# Side-chain preferences at a nanobody interface with an Ancylobacter DUF1488 protein

## The starting design and its pose

The starting design was a nanobody (VHH) modelled against a helical surface and neighbouring loops of its target, a DUF1488 domain-containing protein from Ancylobacter. All structures and binding outcomes described here came from computation, not experiment. Residues are numbered sequentially along each chain, without an antibody numbering scheme.

Target sequence: MVLHHSAMPADDLPDSREIRFRLRGDKDLITCLVGWDVLDRLGDSEAASRADRLARFEEHRTGIEAAAMRKIDTSGAPDGVLRLKAADILQQ

Starting nanobody: EVQLVESGGGLVQAGESLRLSCAASGSIADAKVAGWYRQPPGKQREGVAAITLLGYEIYAESVKGRFAISKANAKNTVYLQMNSLRPEDTAVYYCKVYKGGRSYWGQGTQVTVSS

Modelled complex:
Amino acid sequence: MVLHHSAMPADDLPDSREIRFRLRGDKDLITCLVGWDVLDRLGDSEAASRADRLARFEEHRTGIEAAAMRKIDTSGAPDGVLRLKAADILQQ
Amino acid sequence: EVQLVESGGGLVQAGESLRLSCAASGSIADAKVAGWYRQPPGKQREGVAAITLLGYEIYAESVKGRFAISKANAKNTVYLQMNSLRPEDTAVYYCKVYKGGRSYWGQGTQVTVSS
Repeated sequence: MVLHHSAMPADDLPDSREIRFRLRGDKDLITCLVGWDVLDRLGDSEAASRADRLARFEEHRTGIEAAAMRKIDTSGAPDGVLRLKAADILQQ
Repeated sequence: EVQLVESGGGLVQAGESLRLSCAASGSIADAKVAGWYRQPPGKQREGVAAITLLGYEIYAESVKGRFAISKANAKNTVYLQMNSLRPEDTAVYYCKVYKGGRSYWGQGTQVTVSS
């Protein structure tokens, strides 16, 4: 499956401590999740607020989306959901 | 290289409004994110509002409905309209621009809201 960028805004999900964003699949949107812990590591500090986390996500969106586009080939998106771990985004 | 200079801070009474401006020394039209952070006395700096390249606006829950961010690309300026100010909005407000893989910060402007 080939994933494409979506211009849809991201959402902060405090109950699960994740940011949710969408990518466009072949016929459907794929829901992607990235943990707050990954965003804290990308910014080298704990994000203080919802606004800080979302802004940091947008700053790093291109790299996070690229990681999702690579991961879909190995994990798929069960139930339309792709979860990204730190290793998927922060590896060399 | 982008230099950022904030202005518009000051001392106001609760319930009043202020408009902060952040003038950039260069183009911000292609900034991935531009926004405002604040540091209350004795506390960690926190994000207040941001605007993305596509115009999507992000707000802290505590300021939603009271603050409005905007960007005037032709003027290389980011604005923060702050309405219905409260004493807990007292902080140094910093402008931040993320462009070309780098973060640029202003020196800050003091906002003090008295009860």

CDR3 of the binder met target E59, with K96 forming a salt bridge and Y98 lying against the same glutamate. In CDR1, binder V33 touched target E58 and E59, and binder K32 hydrogen-bonded to target T62. In CDR2, binder T52 rested on target E58 and binder I58 on target A51 and L54. Binder L54 and Y56 reached the target's N-terminal loop at A7 and P9, respectively. The backbones of binder G47 and Y59 hydrogen-bonded to target S49 and R50, respectively, and the binder's framework residue K64 placed a like charge near that arginine.

## CDR1, CDR3 and the helical surface

The first design carried K32Q, which was predicted to be neutral. The lysine had hydrogen-bonded to target T62, whereas the glutamine found no lasting partner. This suggested that neither that bond nor the positive charge contributed much, and the starting design remained the baseline.

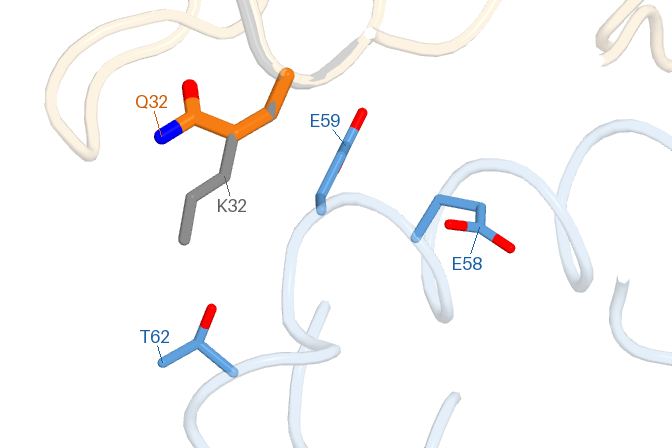
K32Q near target E58, E59 and T62, with the old side chain in gray, the new one in orange and target residues in blue. Here and below, any dashes link polar atoms that lie close in one sampled model; a bond that most other predictions lack is treated as absent in the text.

The calculation strongly disfavored K96G+Y98D, and the pair was not kept. Both original residues had engaged target E59, and without them the nanobody could not be placed reliably. Removing a positive charge and adding a carboxylate beside a glutamate plausibly turned attraction into repulsion, although this design could not apportion the loss between the mutations.

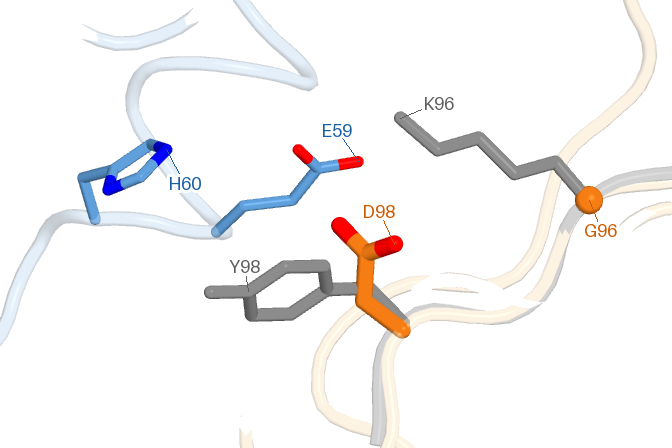
K96G+Y98D laid onto the earlier design's pose, with target E59 and H60.

V33Y+T52H was a much poorer predicted binder than the baseline and was set aside. The compact valine had fitted against target E58 and E59, and the threonine against E58, but the variant had no well-defined binding mode. The larger rings may have crowded a region that lay close to the target helix. Either mutation, or both, could have been responsible.

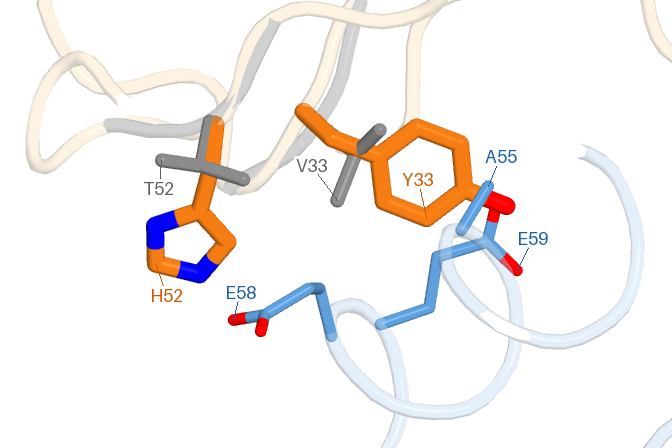
V33Y+T52H superimposed on the earlier design's pose, with target A55, E58 and E59.

Y98N was predicted to weaken binding and was not adopted. The tyrosine had lain against target E59, and with asparagine the pose became uncertain even though binder K96 was still present. A short amide probably could not replace the broad surface that an aromatic ring offers to the methylene groups of a glutamate.

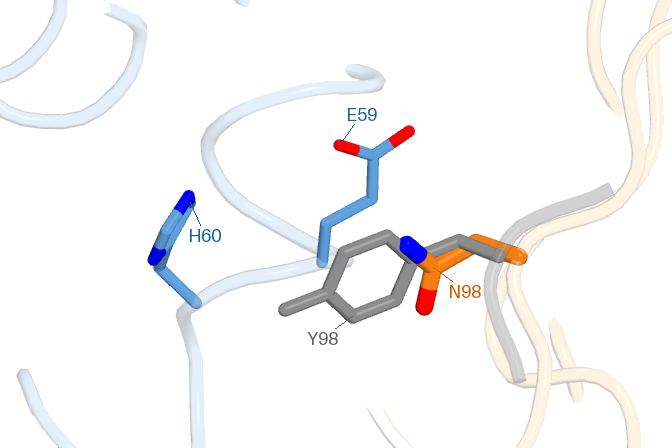
Y98N beside target E59 and H60.

## The N-terminal loop and the glutamates at 58 and 59

Y56H was predicted to strengthen binding and became part of the baseline. The tyrosine had touched only target P9. The histidine kept that contact, extended it to target M8 and hydrogen-bonded to the backbone of target A7. Its smaller ring, with nitrogens able to donate or accept a hydrogen bond, appeared to suit a loop that presented both nonpolar side chains and accessible backbone.

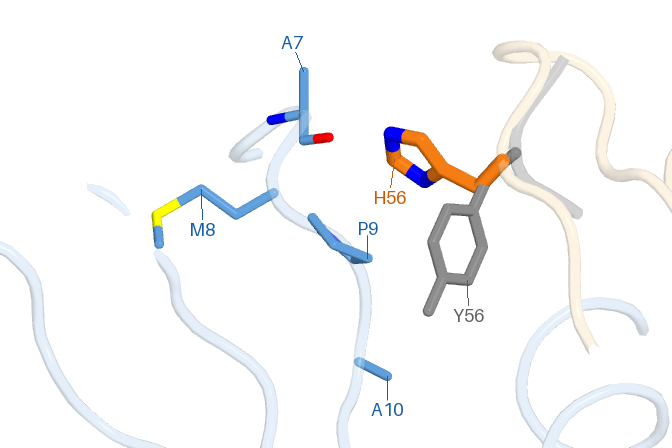
Y56H alongside target A7, M8, P9 and A10.

Made on this baseline, K96Q was predicted to be highly deleterious and was discarded. The lysine had formed the salt bridge to target E59, and the glutamine variant yielded no dependable pose. Glutamine is fairly long and polar but uncharged, so the result pointed to the charge as the important feature. The same substitution had been tolerated at binder position 32, where the lysine had no salt bridge to lose.

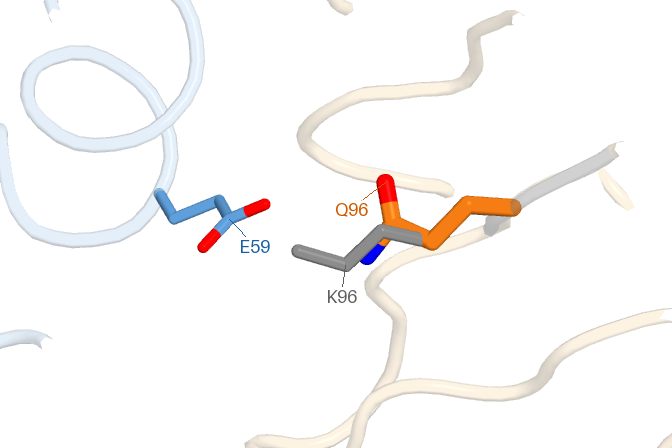
K96Q laid onto the earlier design's pose, with target E59.

The calculation neither favored nor disfavored I58T+Y59W, and the baseline was unchanged. Binder I58 had covered target A51 and L54, and the backbone of binder Y59 had bonded to target R50. The variant was modelled in a different pose, in which T58 hydrogen-bonded to target E65 and touched E65, A66 and M69, while W59 lay against target H4 and H5. The similar outcome therefore reflected another arrangement and did not show that the original site tolerated these mutations.

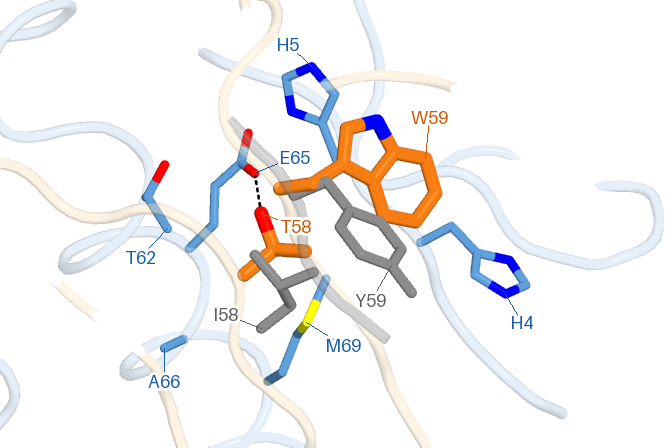
I58T+Y59W with the old binder laid onto the new pose, showing target H4, H5, T62, E65, A66 and M69.

T52V+G100Q was a better predicted binder, and both mutations joined Y56H in the baseline. Binder position 52 stayed against target E58, and position 100 had no persistent target contact as either glycine or glutamine. Elsewhere, binder K32 gained a hydrogen bond to the backbone of target E59. Valine has the shape of threonine with a methyl in place of the hydroxyl, which may have suited the aliphatic part of target E58. Replacing glycine might also have stiffened CDR3, and neither mutation could be credited alone.

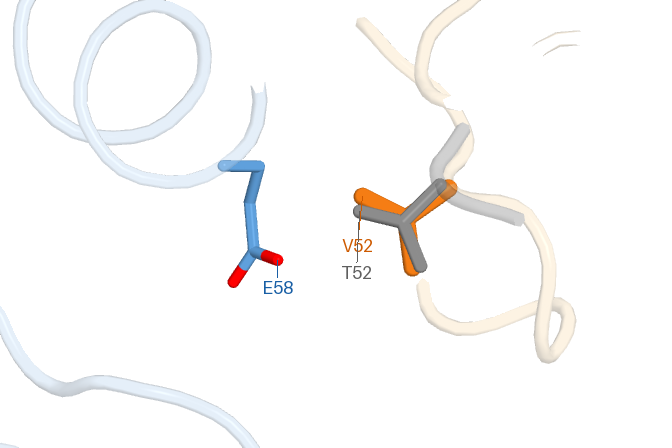
T52V against target E58.

Y98G was predicted to weaken binding greatly, so the tyrosine was retained. Glycine removed the whole side chain that had rested on target E59, and no convincing placement remained. The penalty was larger than that for asparagine, albeit against a different baseline. This was consistent with a need for side-chain surface here, and added flexibility in CDR3 may have compounded the loss.

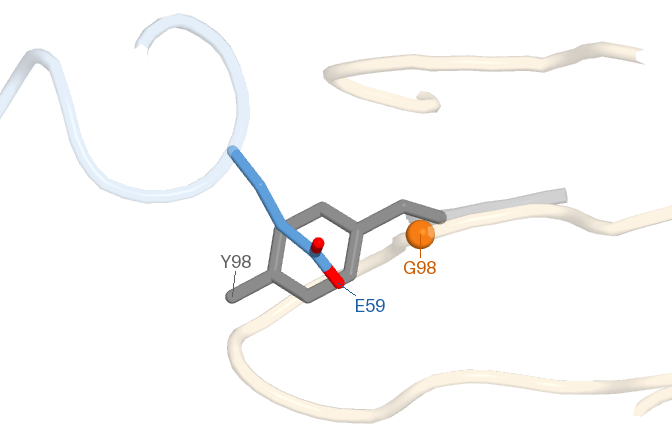
Y98G next to target E59.

K96N was strongly disfavored by the calculation and was not carried forward. The salt bridge to target E59 was no longer possible, and the nanobody's position was again unresolved. Asparagine is both neutral and shorter than lysine. Together with the glutamine result, this implied that an amide's hydrogen-bonding capacity could not substitute for the ion pair.

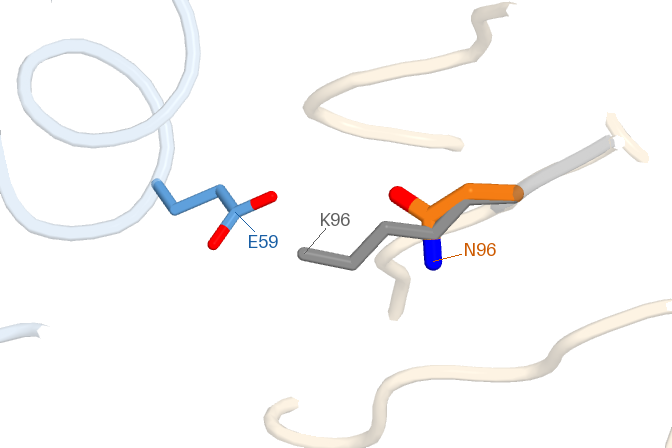
K96N superimposed on the earlier design's pose, with target E59.

## CDR2 and CDR3 across the loop and helical contacts

The binder mutation L54A left predicted binding essentially unchanged, and the baseline kept its leucine. That leucine had touched target A7, whereas alanine made no consistent contact. The interaction seemed to be peripheral, illustrating that a modelled hydrophobic contact need not contribute much.

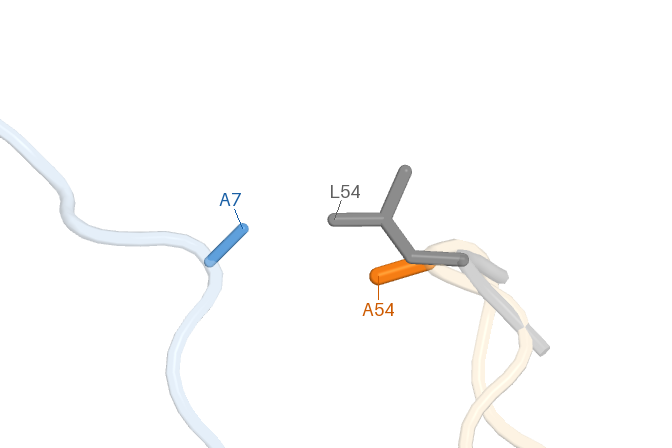
Binder L54A near target A7.

V52S+Y59K was predicted to be markedly deleterious and was dropped. The local contacts survived: serine still met target E58, and the backbone at binder position 59 still bonded to target R50. However, the hydrogen bonds from binder K32 to the target E59 backbone and from the binder G47 backbone to target S49 disappeared. Serine offered less nonpolar surface than valine, and lysine added positive charge near target R50, which already had binder K64 close by. Either effect might have loosened the interface, but the two were not separated.

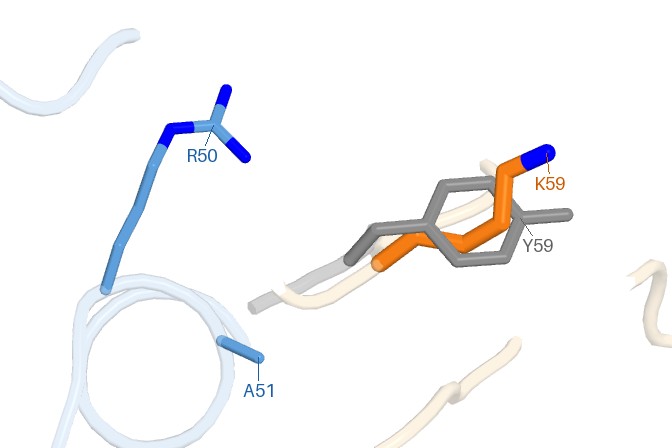
Y59K beside target R50 and A51.

G55D was favored by the calculation and entered the baseline. Neither glycine nor aspartate held a contact with the target, but the surrounding interface shifted. Binder L53 came to rest on target P9 and E58, binder V33 exchanged its contact with target E58 for one with A55, and binder K32 lost its bond to the target E59 backbone. The benefit was presumably indirect, perhaps arising from a CDR2 conformation that presented L53 to the target, although the contacts did not establish a mechanism.

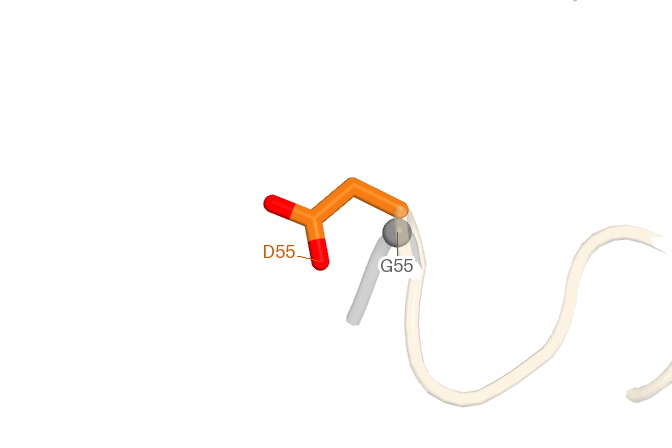
G55D on the binder, with no target residue close enough to be drawn.

H56E gave a far poorer predicted binder, and histidine stayed in place. In this baseline the histidine's only persistent contact was with target P9, which glutamate also touched. Yet binder L53 lost its contacts with target P9 and E58, and binder I58 lost one with target A55. Both tyrosine and histidine could lay a flat ring against the proline, whereas a flexible carboxylate side chain may have seated CDR2 less well, particularly on an acidic target.

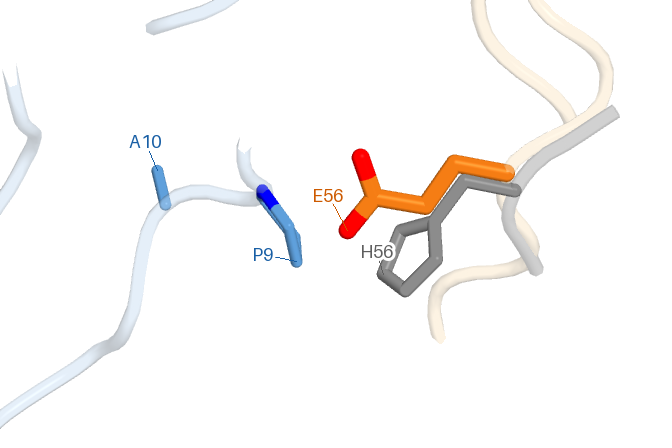
H56E alongside target P9 and A10.

A large loss of binding was predicted for Y98R, which was not retained. The tyrosine had lain on target E59, and the arginine variant could not be positioned with any certainty. Although arginine could in principle pair with that glutamate, positive charge did not compensate for the ring. Taken with the asparagine and glycine results, this suggested that position 98 depended on tyrosine's shape and aromatic surface.

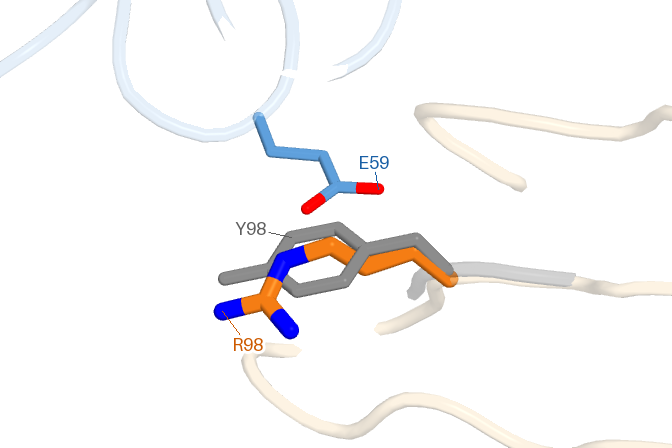
Y98R laid onto the earlier design's pose, with target E59.

L53G was disfavored by the calculation, leaving the baseline as it was. The leucine had spanned target A7 and P9 in the loop and E58 on the helical surface, and glycine reached none of them. Binder V33 moved back from target A55 to E58, and binder I58 also lost contact with target A55. The leucine thus appeared to act as a nonpolar bridge between two parts of the target, in keeping with the indirect explanation for G55D.

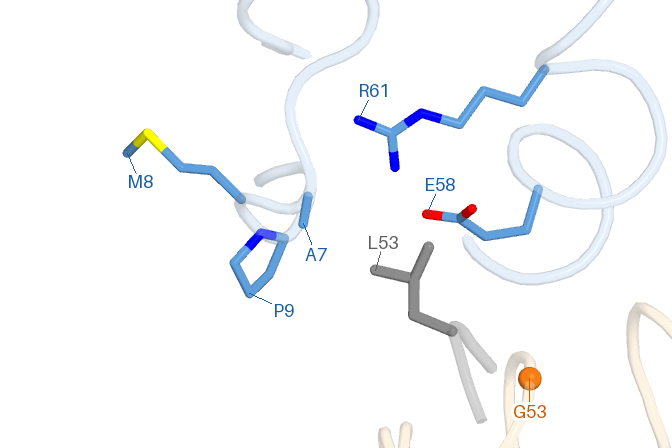
L53G with target A7, M8, P9, E58 and R61.

## The complete interface

The best design overall was T52V+G55D+Y56H+G100Q. It was a far better predicted binder than the starting nanobody, and its interface was modelled with confidence. Alongside the CDR contacts, binder framework residues Q44 and E61 touched target A48 and R50, respectively, and the binder G47 backbone hydrogen-bonded to target S49 and D52.

Final nanobody: EVQLVESGGGLVQAGESLRLSCAASGSIADAKVAGWYRQPPGKQREGVAAIVLLDHEIYAESVKGRFAISKANAKNTVYLQMNSLRPEDTAVYYCKVYKQGRSYWGQGTQVTVSS

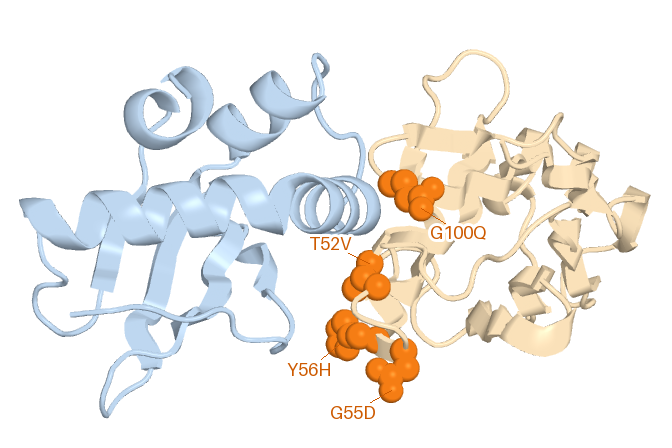
The whole final complex, with the target in pale blue, the binder in pale orange and side chains that differ from the start as orange spheres.

The predictions favored a binder that held target E59 with both a lysine at position 96 and a tyrosine at 98. In CDR2, they favored a leucine at 53 to bridge the target's loop and helical surface, a histidine at 56 against target P9, and aspartate over glycine at the non-contacting position 55. Compact valines at binder positions 33 and 52 were compatible with the helical surface, although these sites were changed only in pairs of mutations, as was position 100. The side chains of binder K32 and L54 appeared to matter little.

The calculations argued against neutral amides at binder position 96, replacement of the ring at 98 even by a positive side chain, glutamate at 56 and glycine at 53. They also disfavored bulky rings at 33 and 52 together, and serine at 52 combined with a lysine at 59, near target R50.